A binder for this site has to satisfy two kinds of chemistry at once: oily side chains gain from being buried, while the charged groups among them need water or a polar partner. The target is a DUF2945 domain-containing protein from an unclassified Pseudomonas, and the binder is a nanobody. All structures and effects here come from computation, and real binding may differ.

Target sequence: MAHAFKVGDHVRWNSDVGHVVGVVTKVHIKDTEFMGRHRPASKDAPQYEVKSDKTGHLALHKEEALEKVRA

Starting nanobody: QVQLQESGGGLVAAGGSLRLSCAASGNVSRILIMGWYRQAPGKERELVASIDSDGDTVYADSVKGRFTISRDNAKNTVYLAMASLKPEDTAVYYCAAAYDLDYSGDDDDPDYEEYWGQGTQVTVSS

This is the structural model for those sequences.
């Protein structure tokens, strides 16, 4: 039941431009909102906010979309 | 990836009108939602309005009845028509987009990337 990732972890995910690497900046264990739309989150199914190393863009991902990398 | 470019900000007298534009370029077919946030000095950034690909809109209570968001799919541009402007509407207005990163297509709750414009100043004089 522990989260697979925590704030500060280096991770990789898939984007239009291929695999992108970055860092977890926030772990949402409660529902979150963007642009007036709810995003479900819980302790068992968290949503991870990540920031791209290359662009600085933020993204929101479920656990299965992320891979931990050894920075 | 997409790029967002705002335009249309400026100085306007109270009671006046402005229309903001946000043109999207790049892989625009992946945009789930576009909209506007604003940030006044010393305040948190707040949602103003959003519109999704189905045309469904959300508005902040403070702007309902005065602001209208719309989308021109041929130009990949969203507009914020602002009427009956008040000094408290003074802020930097940011275009924002939720960009779909979920290639499966079956998820009700897709992964996304946040895109933001650089902001355009709106100043409403009393």
């Amino acid at each position: 039941m522990a989260h697979a990732f925590k704030v500060g972890d280096h991770v990789r995910w898939n984007s239009d431009v291929g695999h992108v690497v970055g860092v977890v900046t926030k772990v949402h264990i409660k529902d979150t909102e963007f642009m007036g739309r709810h995003r479900p989150a819980s302790k068992d199914a968290p949503q991870y906010e990540v920031k791209s190393d290359k662009t600085g863009h933020l993204a929101l991902h479920k656990e299965e979309a992320l891979e931990k990398v050894r920075a | 990836q997409v790029q967002l470019q705002e335009s249309g900000g400026g100085l306007v007298a109270a009671g006046g009108s402005l229309r903001l534009s946000c043109a999207a370029s790049g892989n625009v077919s992946r945009i789930l939602i576009m909209g506007w946030y604003r940030q006044a000095p010393g305040k948190e950034r707040e949602l103003v309005a959003s519109i999704d690909s189905d045309g469904d809109t959300v508005y902040a209570d403070s702007v309902k009845g005065r602001f209208t968001i719309s989308r021109d799919n041929a130009k990949n541009t969203v507009y914020l028509a602002m009427a009956s402007l008040k000094p408290e509407d003074t802020a930097v207005y940011y275009c924002a987009a939720a960009y779909d990163l979920d290639y499966s297509g079956d998820d009700d709750d897709p992964d996304y990337e946040e895109y933001w414009g650089q902001g355009t100043q709106v100043t409403v004089s009393s």

Numbering is sequential along each chain, not by an antibody scheme. All mutations are in the binder. The starting sequence, which has no reliable predicted pose, serves as the initial working design.

For tyrosine 112 to valine with tyrosine 115 to glutamine, predicted binding to the target is lower. Both remove aromatic rings from CDR3, but neither version docks convincingly, so contacts offer no explanation.

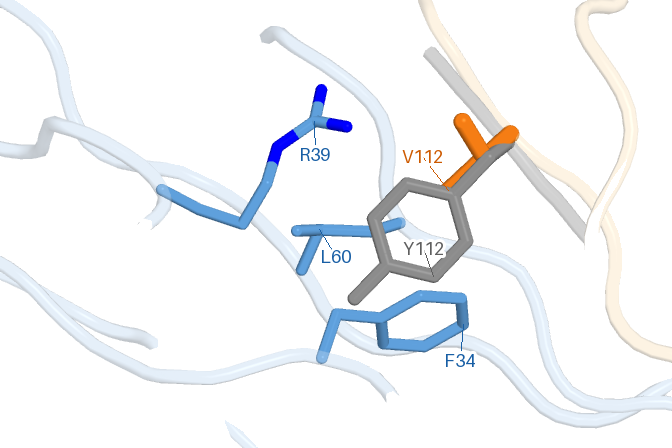
Tyrosine 112 to valine near target Phe34, Arg39 and Leu60, with the old side chain gray, the new one orange and target residues blue. Dashes in these pictures mark polar contacts in a single prediction; the description keeps to bonds found in a majority of the models.

A design combining isoleucine 33 to valine in CDR1 with aspartate 107 to leucine and tyrosine 112 to proline in CDR3 is predicted to perform worse than the working design. Its placement remains uncertain, and no single mutation can be blamed.

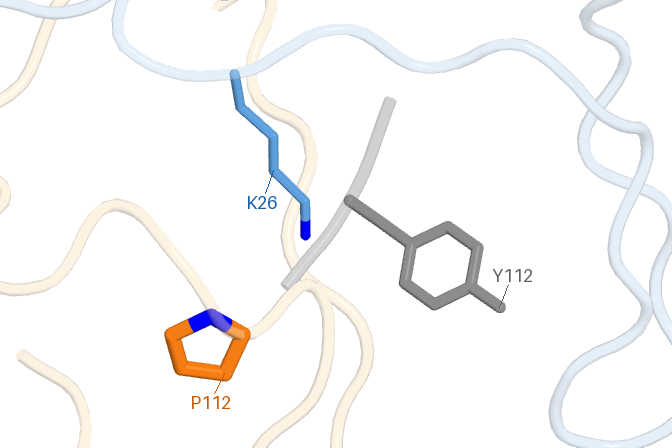
Tyrosine 112 to proline near target Lys26, with the old binder laid onto the new pose.

The tyrosine 112 to glycine variant is predicted to be affinity-lowering. Even without a dependable pose, this lone change suggests that the side chain, or the backbone restraint it provides, is useful.

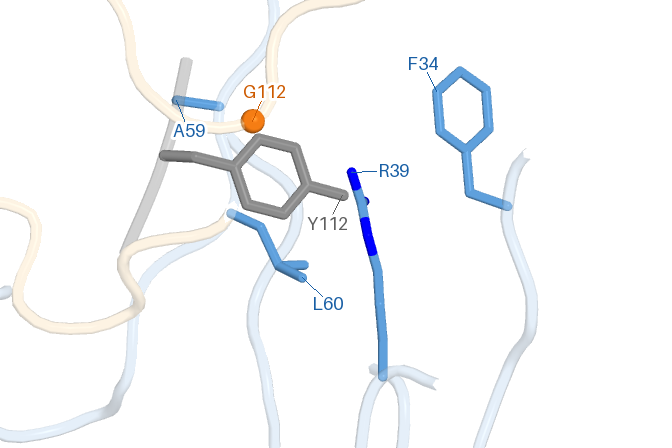
Tyrosine 112 to glycine near target Phe34, Arg39, Ala59 and Leu60.

With methionine 34 to tyrosine, tyrosine 112 to aspartate and glutamate 114 to alanine, modelled binding strength seems lower than for the working design. The complex is still too uncertain to say why.

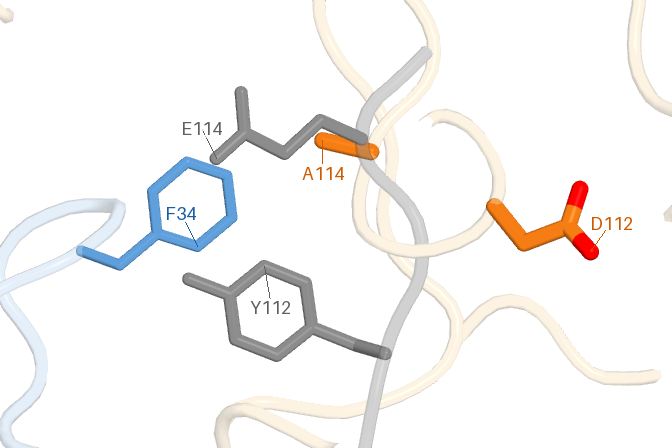
Glutamate 114 to alanine and tyrosine 112 to aspartate near target Phe34, with the old binder laid onto the new pose.

Leucine 101 to valine plus glutamate 114 to leucine is expected to leave the complex about as stable as before. Neither CDR3 mutation is kept, and no clear docking emerges.

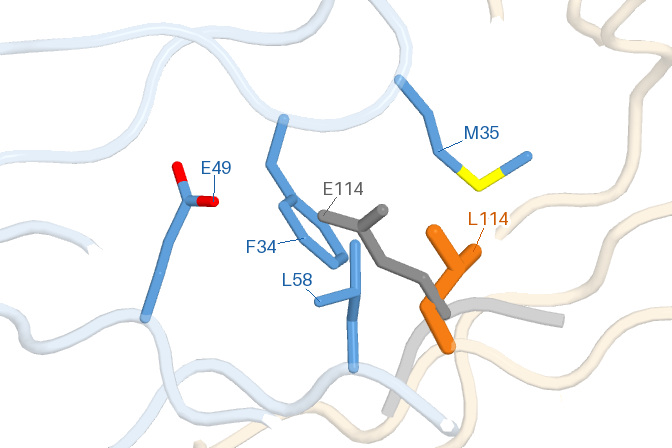
Glutamate 114 to leucine near target Phe34, Met35, Glu49 and Leu58.

Isoleucine 33 to phenylalanine with glutamate 114 to isoleucine helps predicted binding, and this becomes the working design. A credible pose appears. Binder Phe33 lies against target Met35 and Arg37, while binder Ile114 touches target Phe34 and Leu58 and forms a backbone-to-backbone hydrogen bond with Leu58. Isoleucine favors an extended backbone and probably suits this oily strand edge better than a charged glutamate, though the two mutations share the credit.

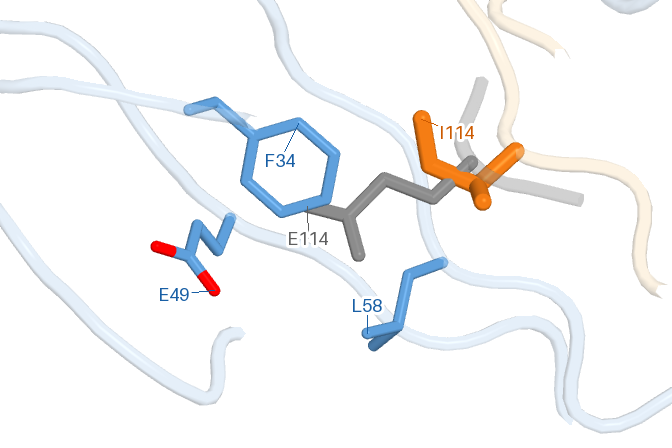
Glutamate 114 to isoleucine near target Phe34, Glu49 and Leu58.

For phenylalanine 33 to tyrosine, alanine 98 to tyrosine and tyrosine 112 to leucine together, computed binding is lower, and the pose becomes unreliable. In the working design, binder Tyr112 rests against target Phe34, Arg39 and Leu60 and pairs its backbone with Leu60, while binder Ala98 only grazes target Met35. Losing the ring at 112 or adding bulk at 33 or 98 could each be responsible.

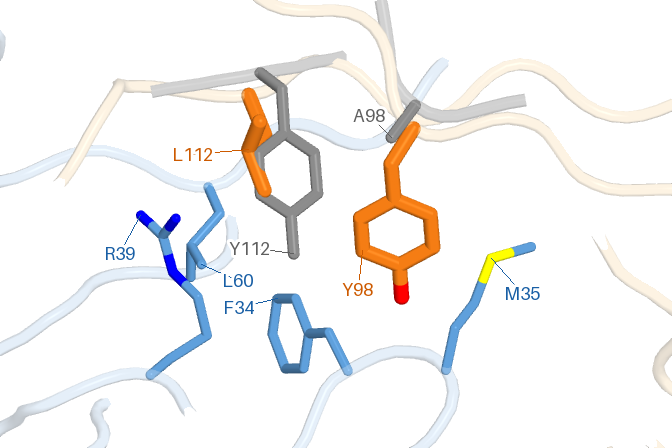
Tyrosine 112 to leucine and alanine 98 to tyrosine near target Phe34, Met35, Arg39 and Leu60.

The serine 50 to glycine form is predicted to perform worse than the working design. In CDR2, Ser50 touches target Met35 and hydrogen-bonds to its backbone and to target Arg37. Glycine keeps no stable contact, and binder Asp56 also loses a backbone hydrogen bond to Arg37. A new contact between binder Phe33 and target Phe34 apparently fails to compensate.

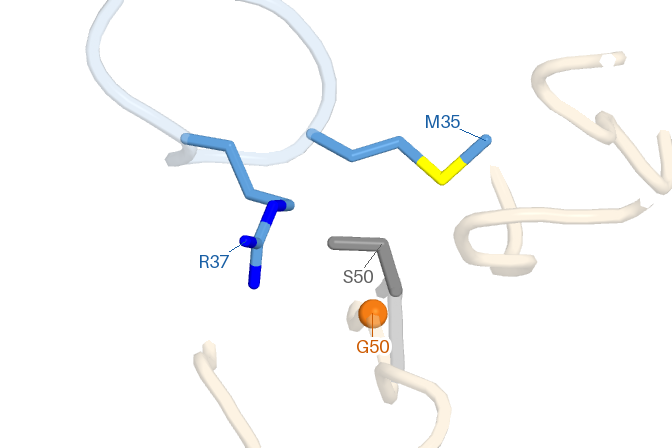
Serine 50 to glycine near target Met35 and Arg37.

Tyrosine 115 to serine is modelled as affinity-lowering. The tyrosine leans on target His57, which the short serine seems unable to reach.

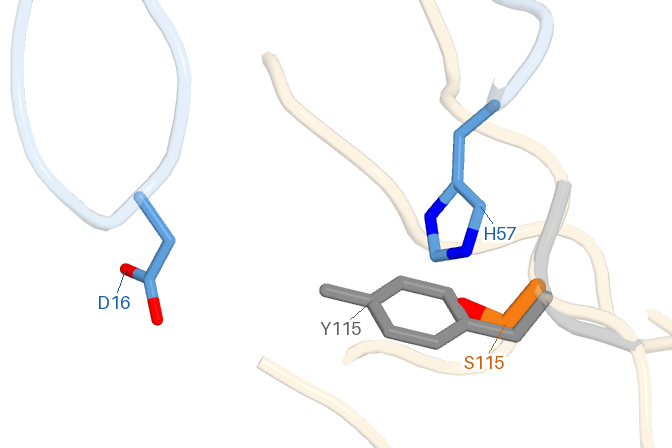
Tyrosine 115 to serine near target Asp16 and His57.

For tyrosine 112 to glycine with isoleucine 114 to methionine, predicted binding strength seems far lower than for the working design. Both original residues cover target Phe34 and pair with the target strand carrying Leu58 and Leu60. With more flexible replacements, no trustworthy pose remains.

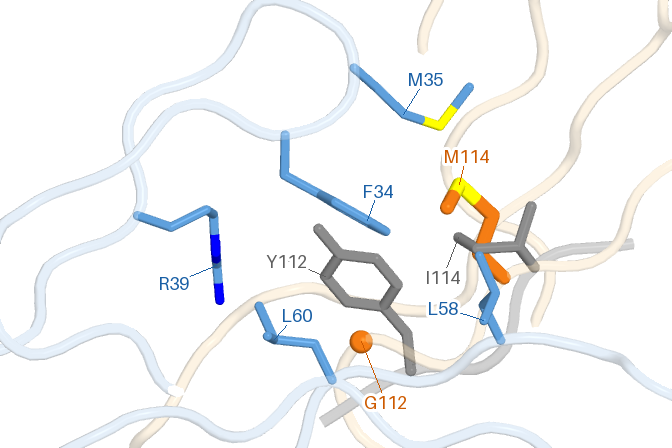
Isoleucine 114 to methionine and tyrosine 112 to glycine near target Phe34, Met35, Arg39, Leu58 and Leu60.

Serine 50 to aspartate plus tyrosine 112 to histidine is expected to weaken the complex greatly, leaving its geometry uncertain. Aspartate brings charge next to target Met35, and histidine offers target Phe34 and Leu60 a smaller, more polar ring. Either could be costly.

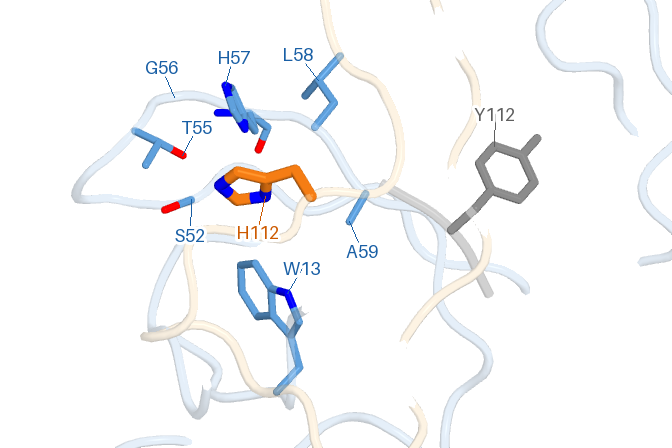
Tyrosine 112 to histidine with target Trp13, His57, Leu58 and Ala59, the variant laid onto the earlier design's pose.

Tyrosine 112 to serine, on its own, badly hurts predicted binding, and the docking is no longer convincing. Serine could in principle make the same backbone bond to target Leu60, so that pairing probably depends on the ring's packing against target Phe34, Arg39 and Leu60.

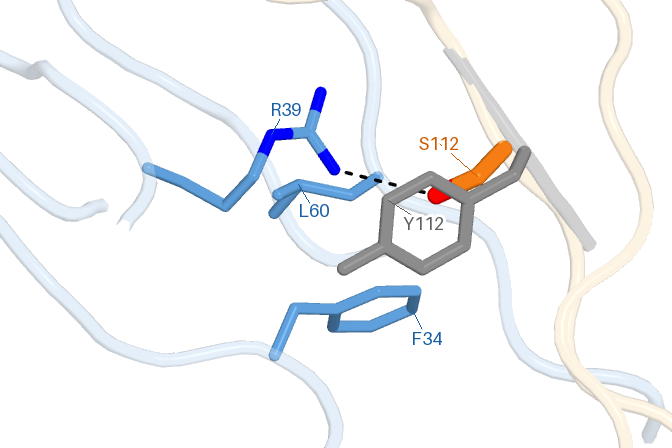
Tyrosine 112 to serine near target Phe34, Arg39 and Leu60.

For aspartate 109 to asparagine, predicted binding is higher, and the mutation joins the working design. This CDR3 residue keeps its contact with target Pro40 and its backbone hydrogen bond to target Lys62, and adds a hydrogen bond to target Arg39. The aspartate makes no salt bridge despite these basic neighbors, so a neutral amide may fit better in an already acidic loop.

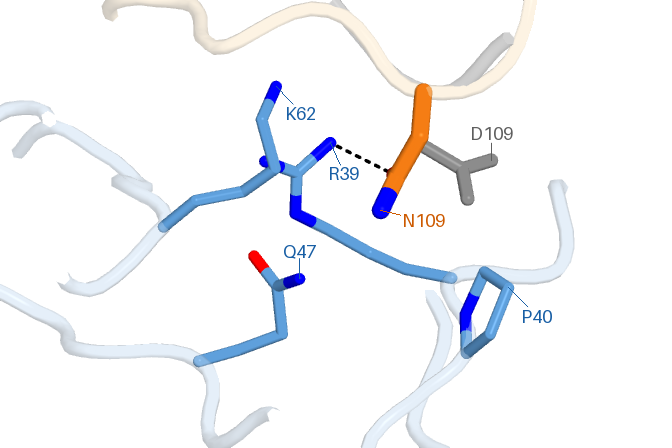
Aspartate 109 to asparagine near target Arg39, Pro40, Gln47 and Lys62.

A design with phenylalanine 33 to leucine, serine 50 to glutamine and asparagine 109 to aspartate is predicted to perform far worse than the working design. It cannot be placed reliably. Aspartate 109 was compatible with a pose earlier, so the changes facing target Met35 and Arg37 probably contribute.

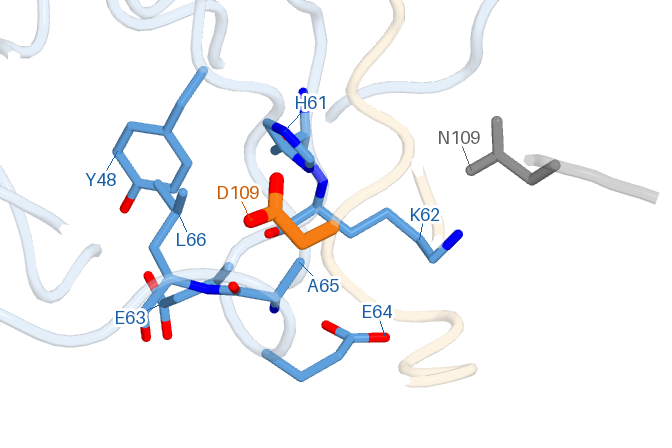
Asparagine 109 to aspartate with target Tyr48, His61, Lys62 and Glu63, the variant laid onto the earlier design's pose.

Tyrosine 99 to isoleucine with tyrosine 115 to lysine is computed to be affinity-lowering. Binder Tyr99 packs against and hydrogen-bonds to target Asp16, whereas isoleucine merely brushes it. Binder Gln1 also loses its backbone bond to Asp16, although binder Leu101 gains contact there. Lys115 still reaches target His57, but binder Glu113 no longer does. Lost polar partners for Asp16 may explain part of the decline.

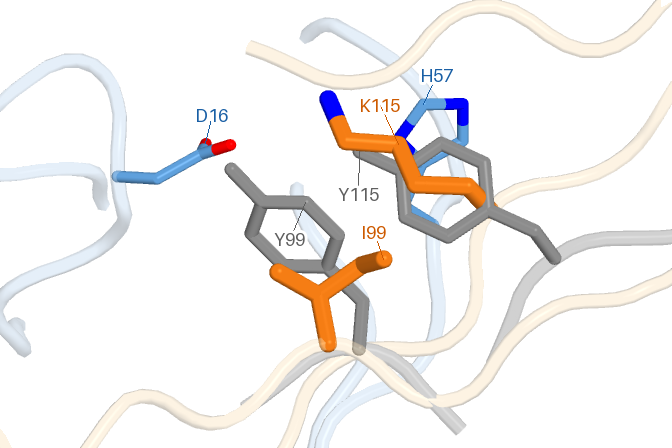
Tyrosine 115 to lysine and tyrosine 99 to isoleucine near target Asp16 and His57.

With asparagine 109 to tyrosine, aspartate 111 to proline and isoleucine 114 to lysine, modelled binding strength seems far lower, and no firm pose survives. Binder Asp111 forms salt bridges with target Arg39 and Lys62 and a hydrogen bond with target His61, which proline cannot reproduce. The design also removes the amide at 109 and puts charge where Ile114 meets target Phe34, so the causes cannot be separated.

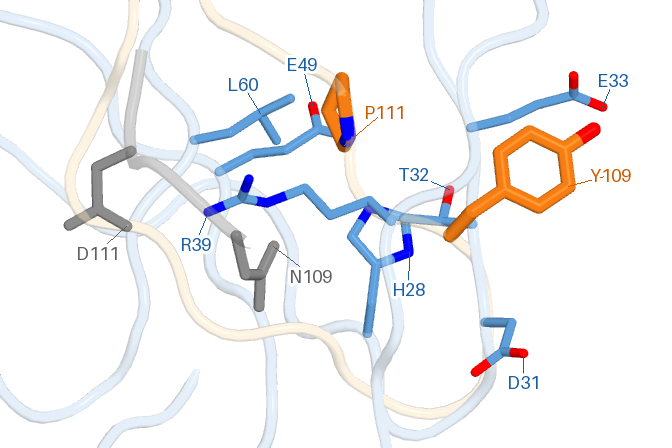
Asparagine 109 to tyrosine and aspartate 111 to proline with target Glu33, Arg39 and Leu60, the variant laid onto the earlier design's pose.

Methionine 34 to tyrosine, serine 50 to leucine and aspartate 52 to proline are together expected to strengthen the complex, and all enter the working design. Leu50 rests on target Gly36 in place of the serine's hydrogen bonds, while binder Tyr34 and Pro52 make no lasting target contact. Binder Asp52 and Asp56 no longer supply salt bridges to target Arg37. Target Met35 loses binder Leu47 but gains binder Ile114 and Trp116. Better nonpolar packing around Met35 may outweigh the lost polar bonds, but no single mutation can be credited.

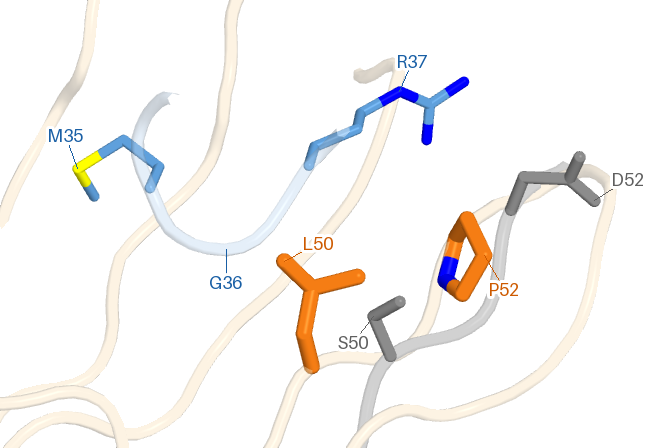
Serine 50 to leucine and aspartate 52 to proline near target Met35, Gly36 and Arg37.

Leucine 50 to glutamate severely hurts predicted binding. The side chain trades its contact with target Gly36 for one with target Arg37, yet forms no salt bridge. Partly burying an unpaired charge is a plausible cause.

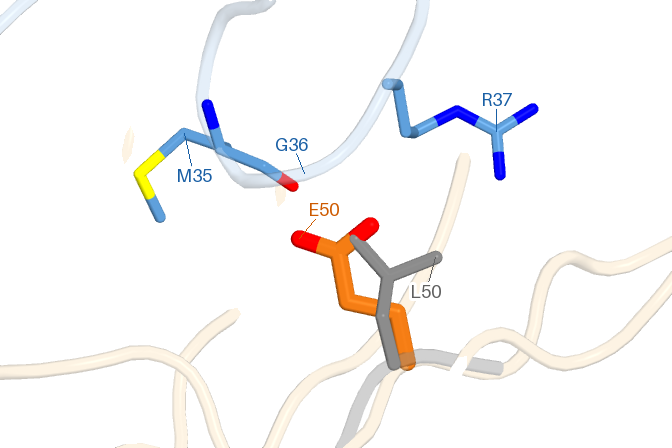
Leucine 50 to glutamate near target Met35, Gly36 and Arg37.

For phenylalanine 33 to isoleucine, valine 58 to isoleucine and leucine 101 to tyrosine, predicted binding is far lower, with no dependable pose. Binder Val58 has no stable target contact, so likelier causes are losing the Phe33 ring over target Met35 and Arg37, or crowding target Ser15 and Asp16, where Leu101 sits.

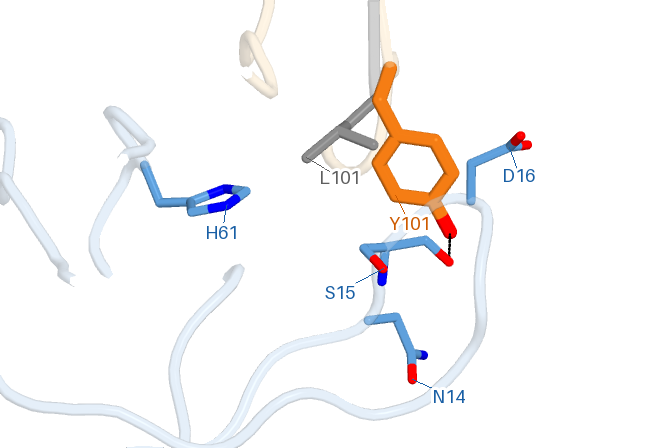
Leucine 101 to tyrosine near target Asn14, Ser15, Asp16 and His61.

The best design overall carries Phe33, Tyr34, Leu50, Pro52, Asn109 and Ile114. Its predicted binding is far better than the start's, with moderate confidence in the interface.

Final nanobody: QVQLQESGGGLVAAGGSLRLSCAASGNVSRILFYGWYRQAPGKERELVALIPSDGDTVYADSVKGRFTISRDNAKNTVYLAMASLKPEDTAVYYCAAAYDLDYSGDDDNPDYEIYWGQGTQVTVSS

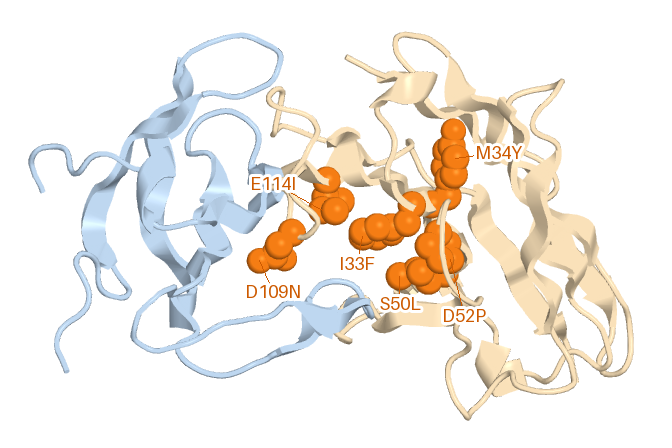
The whole final complex, with the target pale blue, the binder pale orange and side chains that differ from the start as orange spheres.

The predictions favor a CDR3 that pairs its backbone with target Leu58 and Leu60 and covers target Phe34, using tyrosine at 112 and a branched hydrophobe, isoleucine, at 114. Around target Met35, Gly36 and Arg37, they favor phenylalanine at binder position 33 and an uncharged side chain at 50, leucine in the best design. Target Arg39 and Lys62 are matched by a neutral amide at binder position 109 and an aspartate at 111, while binder Tyr99 and Tyr115 meet target Asp16 and His57. Support for the choices at 33, 99, 111 and 114 comes only from contacts and combined mutations. The predictions argue against small side chains at 112 or 115, glycine or an acid at 50, and assuming that a nearby arginine calls for a negative charge.